Client: The target is cytidine deaminase: MHPEDWQALHDRLLPEAIAAAASAWCPHSEFPVGAALLTADDRVIRGCNVENVSFGLTNCAERSALFSAISQGLAAGSFKGMLVYAPKVPVISPCGACRQVMLELMALDCPVICVGHDPAATRHWTVGKLLPGAFCEF

The starting minibinder is: GPEELLENFSEEDLVEIANIILDEKEEAEIVTDETHEQIFQALKDRFPQFASYDKALAYLDAIVEKSELFSYDQLMAMSMQKKWLENQ

Predicted structure:
């Protein structure tokens, strides 16, 4: 993917992910995260983290966006990109559970941008690169 | 600054700190004040720098700034611990 393509995706999705993070329900951590998922027809579906006192029931922003997209009838593997934003750290990476859900619902070459409060720390991933060893073991 | 606070920790130490917090929260059926207190004591026992609630908070504030070392789960688990410490 060309640098201009990454920047265009970033600029398209970041405002949506910022807005999504503002909706986070994170009373236990005060650690908001927002995600913006770009659909095949160029819409953006937002997700935010929703916490639970039972830690394993906490739902990450990425899964919120992906589950919403599927519930709205969008096809697995059809998404053109995702951006994940966490304002309180220099950069964020998806957790193992979110990477596993991405492998099921997104194309391996689908871009994933991880953003925090430090633009220099921004990371560019594809779904396949987030779990390269795990992909081979499916 | 935060970097100076962490000068005596290796990256391996920082990951171990994050994993102590994450593992205890994942093993609890429900995260409670007792869970947070057990985590504080476990950190204090393993790393003498975590000698008080105020010190533990200061170190965790600095640690989360090295966010590239951690997964979302680790960052959120540490952030829950930080919020609990702030309220003590």
């Amino acid at each position: 993917m060309h640098p201009e393509d990454w920047q265009a995706l970033h600029d398209r999705l970041l405002p949506e992910a910022i807005a999504a993070a503002a909706s986070a329900w994170c009373p236990h951590s005060e650690f908001p995260v927002g995600a913006a998922l770009l659909t095949a027809d160029d819409r953006v579906i937002r997700g935010c983290n929703v916490e639970n006192v039972s830690f394993g029931l906490t739902n990450c922003a990425e899964r919120s966006a992906l589950f919403s997209a599927i519930s709205q009838g969008l096809a697995a593997g059809s998404f053109k990109g995702m951006l994940v934003y966490a304002p309180k750290v220099p950069v964020i990476s998806p957790c193992g559970a979110c990477r596993q859900v991405m492998l099921e619902l997104m194309a391996l070459d689908c871009p994933v941008i991880c953003v925090g409060h430090d633009p220099a720390a921004t990371r560019h991933w594809t779904v396949g690169k987030l779990l390269p060893g795990a992909f081979c073991e499916f | 600054g935060p970097e100076e606070l962490l000068e005596n920790f290796s990256e391996e130490d920082l990951v171990e700190i994050a994993n102590i917090i994450l593992d205890e929260k994942e093993e609890a059926e429900i995260v409670t004040d007792e869970t947070h207190e057990q985590i504080f004591q476990a950190l204090k026992d393993r790393f003498p720098q975590f000698a008080s609630y105020d010190k533990a908070l200061a170190y965790l504030d600095a640690i989360v700034e090295k966010s590239e070392l951690f997964s979302y789960d680790q960052l959120m688990a540490m952030s829950m611990q930080k919020k609990w410490l702030e309220n003590q």

Consultant: All the structures and binding outcomes here are computational predictions, and none has been measured.

Client: Does E65S disrupt the binder's association with the target?

Consultant: Yes, association is predicted to suffer. E65, in the binder's fourth helix, grazes the target's K88, P90 and H117, while serine keeps only a faint touch on P90. The longer, negative side chain may offer some attraction to K88, though no salt bridge appears. The starting design remains the current lead.

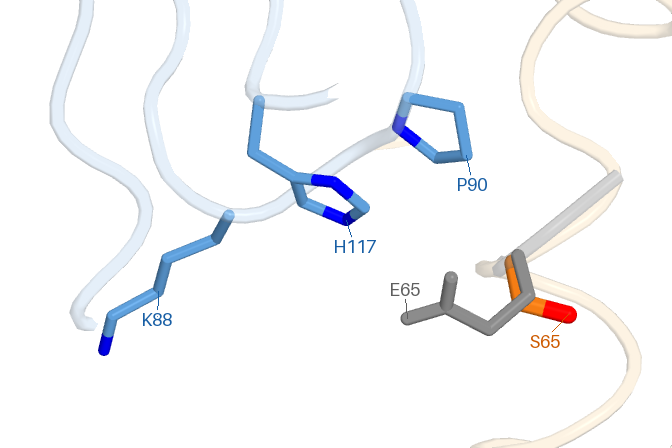
E65S is shown near target K88, P90 and H117, with the old side chain gray, the new one orange and target residues blue. In every panel, a dashed line is a polar contact in that particular model; the discussion ignores those that don't recur across predictions.

Client: Gain, loss or no change from S71P?

Consultant: A large predicted loss. Binder S71 lies in the loop just before helix 5, lightly brushing target S93 and C95. With proline, no reliable bound arrangement emerges. Its ring may distort the backbone next to binder Y72, which forms a main-chain hydrogen bond with target S93.

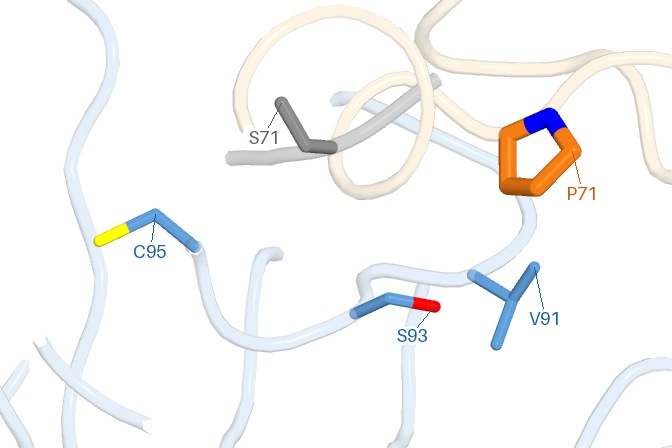
S71P is overlaid on the earlier design's pose, beside target V91, S93 and C95.

Client: True or false: L75D would boost the binder's affinity for the target.

Consultant: False; predicted affinity falls sharply. L75, in binder helix 5, rests against the target's F31, and the aspartate variant cannot be placed with confidence. A charged group probably pays heavily for giving up water beside an aromatic ring that leucine covers comfortably.

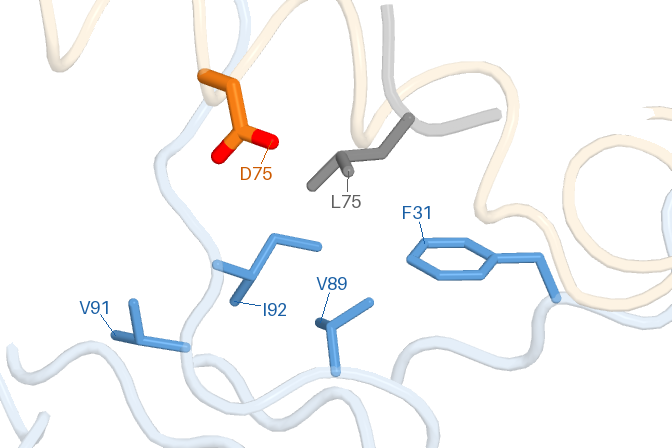
L75D is superimposed on the earlier pose, with target F31, V89, V91 and I92.

Client: Does D73L disrupt association?

Consultant: Yes, severely, according to the prediction. D73, near the beginning of binder helix 5, lies against target C95, and leucine leaves the binding geometry uncertain. That contact does little to explain so large a drop. Aspartate often stabilizes the first turn of a helix, so the cost may lie within the binder.

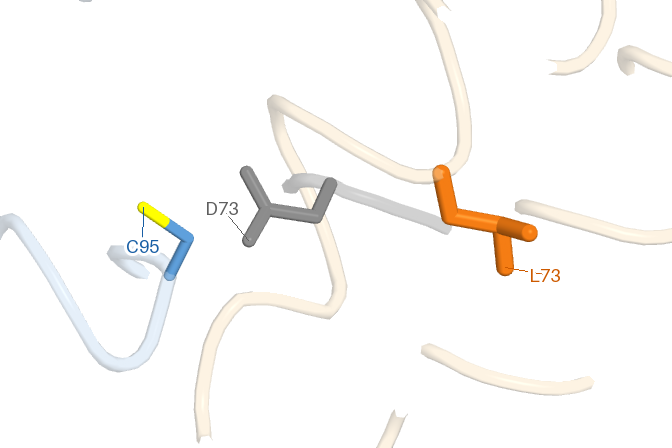
D73L is shown next to target C95.

Client: Gain, loss or no change from M76R together with S79F?

Consultant: A heavy loss in the model, with no dependable placement of the binder. Both positions are in helix 5, where M76 nestles among target E51, F55 and T58, and S79 meets target S29 and F31. Arginine might struggle to bury its charge despite the nearby E51, but this step cannot separate the two substitutions.

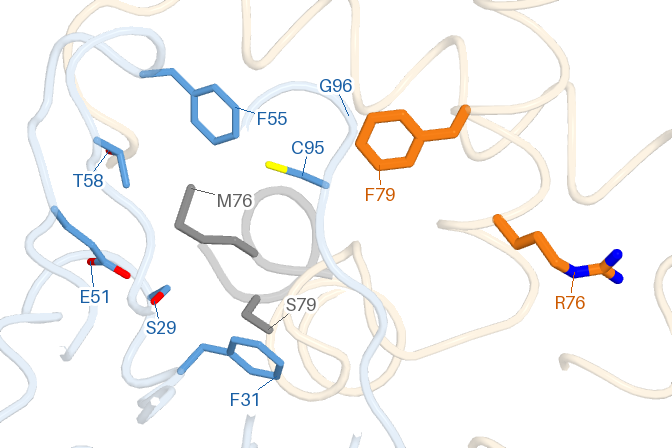
M76R and S79F are laid onto the earlier pose, among target S29, F31, E51, F55, T58, C95 and G96.

Client: True or false: I30P with S79F would boost affinity.

Consultant: True, predicted affinity goes up greatly, and this becomes the current lead. In a binder loop, P30 keeps isoleucine's contact with target V53. F79 retains target S29 and F31 and also reaches K88 and V89. Elsewhere, binder Y72 gains a hydrogen bond to target N49, binder E29 loses a backbone hydrogen bond to target S54, and binder E86 no longer sits near the like charge of target E30.

The aromatic ring plausibly fills space that serine leaves open, while proline may steady the loop, but neither can take sole credit. Since F79 is accommodated here, M76R becomes the likelier cause of the previous loss.

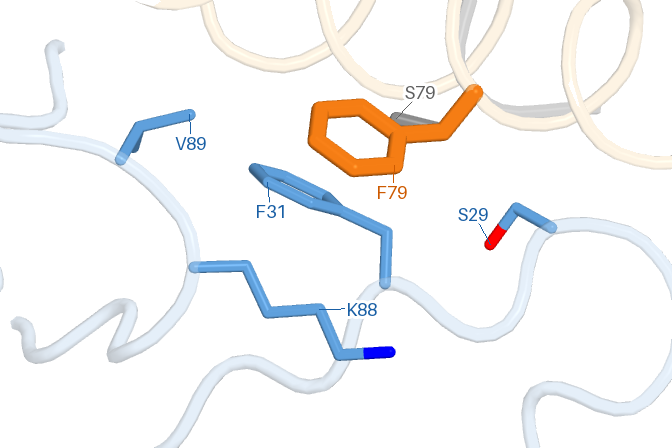
S79F is shown with target S29, F31, K88 and V89.

Client: Does E29P disrupt association?

Consultant: Yes, the predicted disruption is large, and the complex no longer takes a convincing form. In the current lead, binder E29 still has a hydrogen bond to target S54. Proline lacks a polar side chain to supply it, and consecutive prolines may bend the loop that pairs binder V31 with the backbone of target V53.

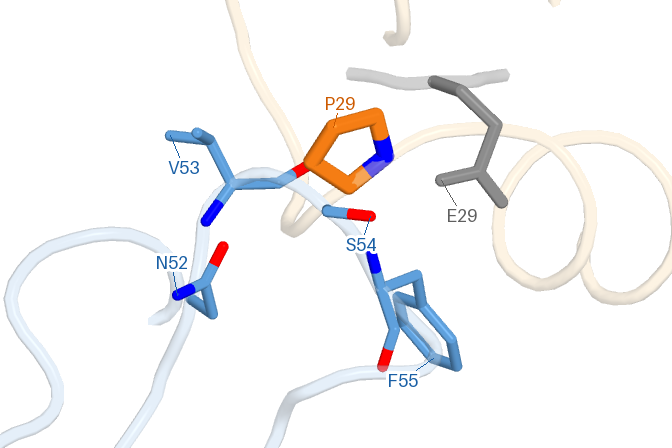
E29P is placed on the earlier pose, alongside target N52, V53, S54 and F55.

Client: Gain, loss or no change from E29W plus S67Y?

Consultant: A steep predicted loss, without a trustworthy bound structure. Both substitutions are in binder loops. E29 bonds to target S54, while S67 sits against target V89 and hydrogen-bonds to the backbone of V91. Bulky rings could break these bonds or crowd the target, and either substitution might be responsible.

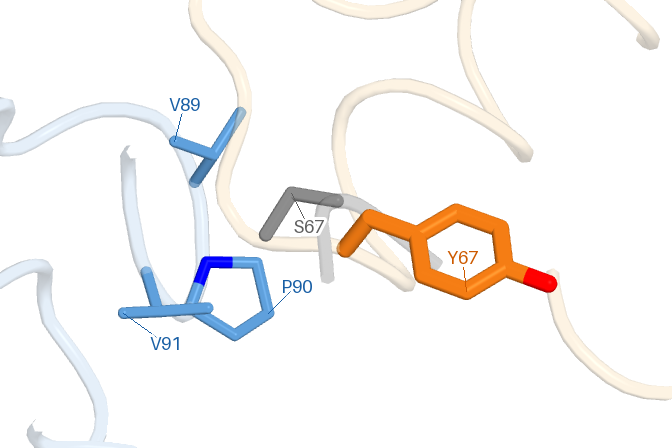
S67Y is overlaid on the earlier pose, near target V89, P90 and V91.

Client: True or false: D73Y with M80L would boost affinity.

Consultant: False; computed affinity drops a long way, and the binder's position is unresolved. In helix 5, D73 adjoins target C95, and M80 fits among target H28, S29 and F55. Branched leucine may fit less well than flexible methionine. However, leucine at 73 also fares badly, so tyrosine there could account for the result.

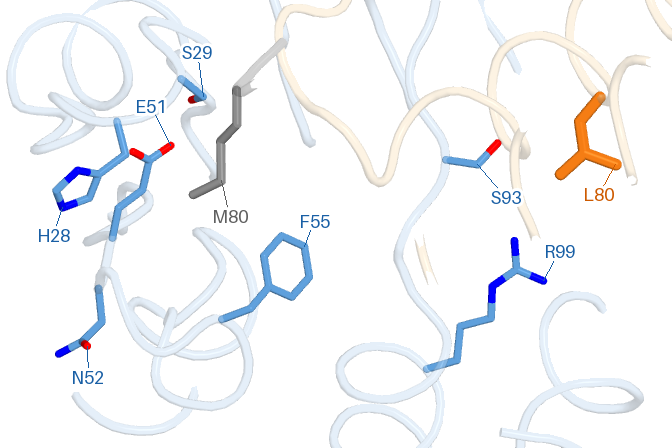
M80L is superimposed on the earlier pose, amid target H28, S29, E51, N52, F55, S93 and R99.

Client: Does Y72G disrupt association?

Consultant: No, association is predicted to improve, and this is now the current lead. Y72, at the start of binder helix 5, contacts target F31, V33, C60, I92 and C95 and hydrogen-bonds to N49. Glycine gives all that up, keeping just the main-chain hydrogen bond with target S93.

The contacts alone do not explain the gain. Perhaps the ring is a strained fit, and removing it lets the helix settle more easily.

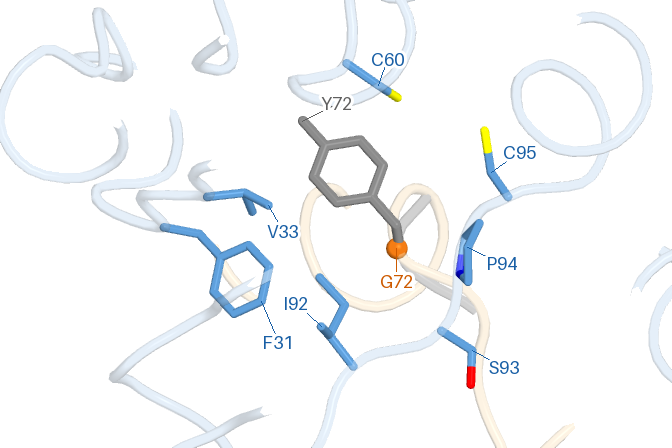
Y72G is shown with target F31, V33, C60, I92, S93, P94 and C95.

Client: Gain, loss or no change from E7A?

Consultant: Essentially no predicted change. Position 7 is in the binder's first helix, and neither glutamate nor alanine makes lasting contact with the target. The current lead keeps E7.

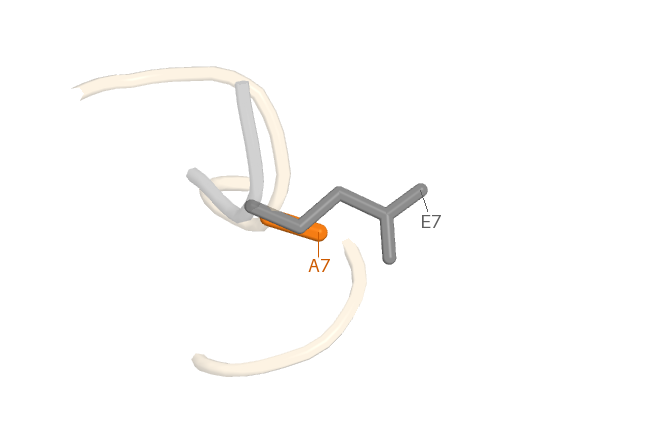
E7A is shown with no target residue close enough to draw.

Client: True or false: A77V would boost affinity.

Consultant: False; modelled affinity stays about level. Both alanine and valine at this helix 5 position touch target F55, but with valine, binder K25 loses its contact with that ring. The extra bulk seems to trade one contact for another, and A77 stays.

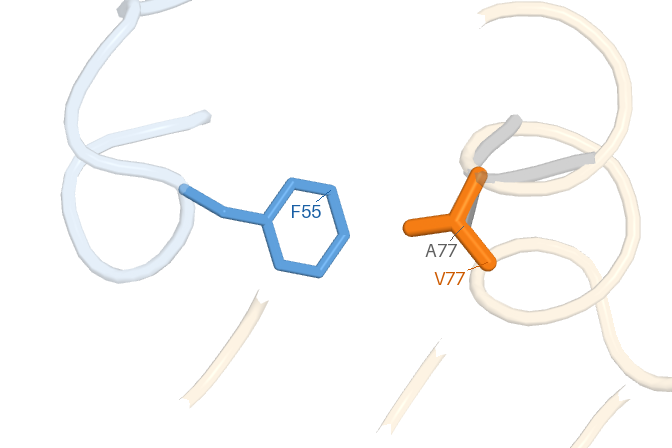
A77V is shown beside target F55.

Client: Does D73N disrupt association?

Consultant: No, predicted association is about the same. Asparagine keeps the contact with target C95 and adds F55, without clear benefit, so D73 is retained. The negative charge appears dispensable. Polarity may matter more, given the leucine result, although that comes from the starting design.

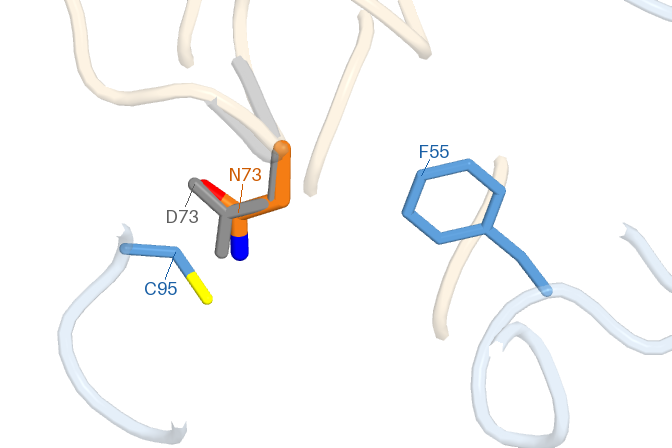
D73N is shown with target F55 and C95.

Client: Gain, loss or no change from F79R?

Consultant: A major predicted loss. Binder F79 spans target S29, F31, K88 and V89. Arginine keeps F31 and hydrogen-bonds to the backbone of K88, but loses the rest of the packing. One hydrogen bond apparently cannot replace the ring's broad nonpolar surface, and a positive charge near lysine may add to the cost. This single substitution shows that F79 matters in the current lead.

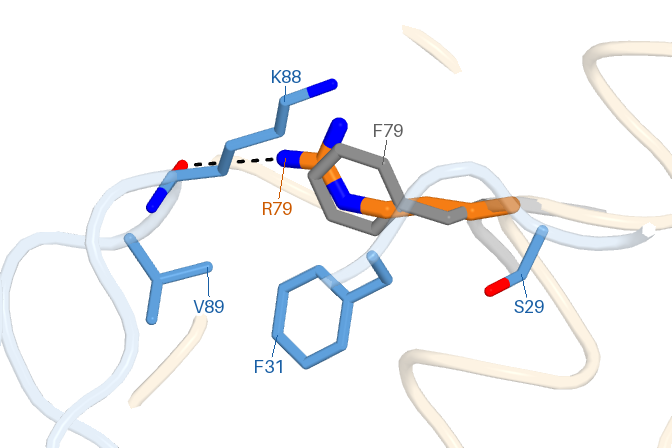
F79R is shown among target S29, F31, K88 and V89.

Client: True or false: L22V with D73E would boost affinity.

Consultant: False; expected affinity hardly moves. In binder helix 2, the shorter V22 only skims target F55, where leucine leans on it. Meanwhile, E73 keeps target C95 and extends to F55. The effects may cancel or may both be small, and neither substitution is carried forward.

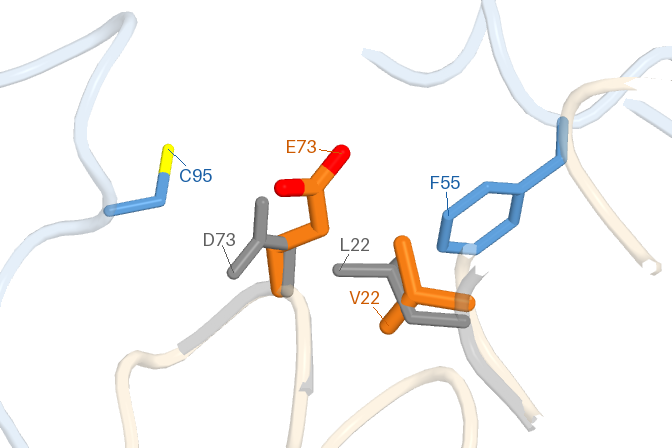
L22V and D73E are shown with target F55 and C95.

Client: Does G72Q with F79N disrupt association?

Consultant: Yes, the model favors the current lead. Q72 keeps the main-chain bond with target S93, touches V33, C60 and I92, and hydrogen-bonds to E62 and the backbone of A61. Binder M76 also picks up target N49. However, N79 holds only target S29 and F31, letting go of K88 and V89.

Losing the ring could explain the decline, as with F79R, but burying glutamine may also cost something. The added hydrogen bonds do not rescue the pair.

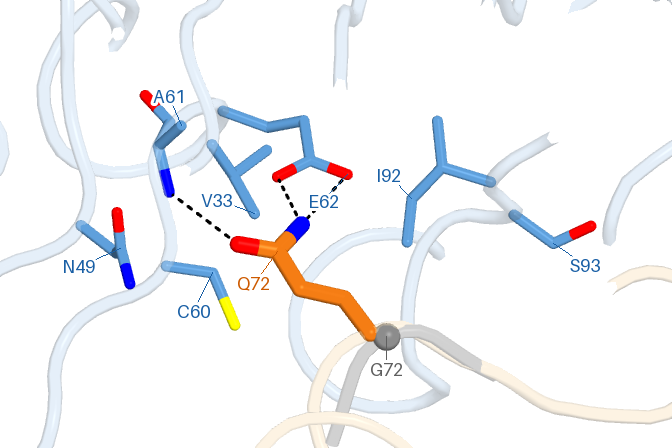
G72Q is shown with target V33, N49, C60, A61, E62, I92 and S93.

Client: Gain, loss or no change from S67H and K83F?

Consultant: A large loss is predicted, with no credible docking. Binder S67 touches target V89 and bonds to the backbone of V91, where histidine may be too big. K83, late in binder helix 5, forms a salt bridge with target E30 and a hydrogen bond to the backbone of P27. Phenylalanine's side chain can make neither, though the blame cannot be divided between the substitutions.

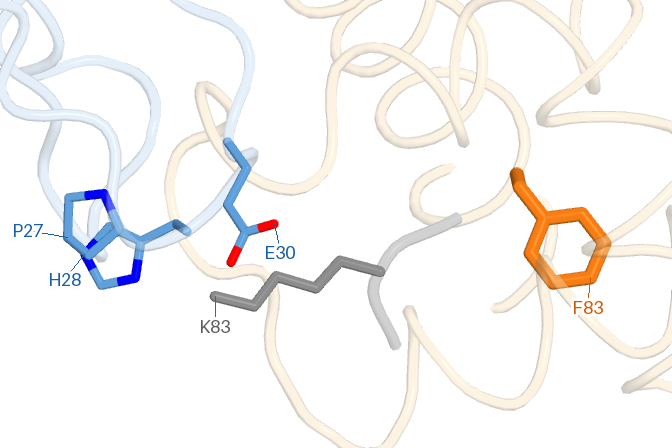
K83F is laid onto the earlier pose, next to target P27, H28 and E30.

Client: Which design comes out best overall?

Consultant: The one carrying I30P, S79F and Y72G. It has a confidently modelled interface and is predicted to bind far better than the starting design.

Its sequence is: GPEELLENFSEEDLVEIANIILDEKEEAEPVTDETHEQIFQALKDRFPQFASYDKALAYLDAIVEKSELFSGDQLMAMFMQKKWLENQ

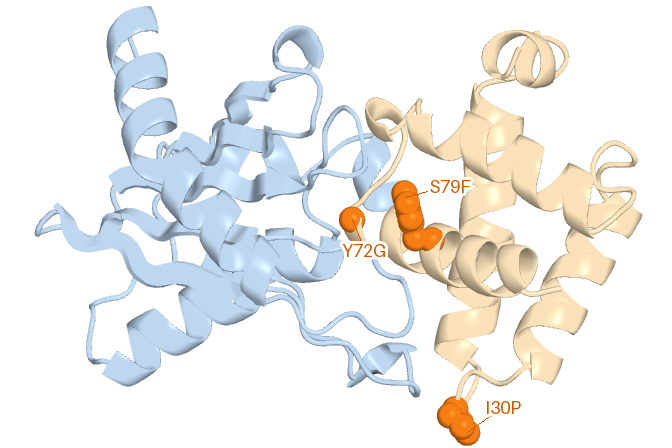
The whole final complex is shown with the target pale blue, the binder pale orange and the side chains that differ from the start as orange spheres.

Client: What does this target want from a binder?

Consultant: The predictions favor a helix laid across the target's loops, with nonpolar side chains covering its exposed phenylalanines. Binder L75 and F79 cover target F31 and V89, and have the clearest support from single substitutions. Binder M76, A77 and M80 gather around target F55, joined by L22, K25 and E26 from helix 2. The methionines look worth keeping, though each is changed only as part of a pair.

Backbone hydrogen bonds hold this surface in place, from binder V31 to target V53 and from binder G72 to target S93. Glycine is favored over tyrosine at 72, and a polar residue suits 73, whether aspartate, asparagine or glutamate. Around the edges, the favored design has P30 against target V53, glutamate at 29 and 65, a small hydrogen-bonding serine at 67, and a positive K83 facing target E30.

The predictions argue against charged replacements at binder positions 75 and 79, proline at 29 or 71, and leucine at 73. Less certainly, they discourage arginine at 76, aromatic rings at 29, 67 or 73, and giving up the lysine at 83. Extra contacts alone do not ensure better predicted binding to this target.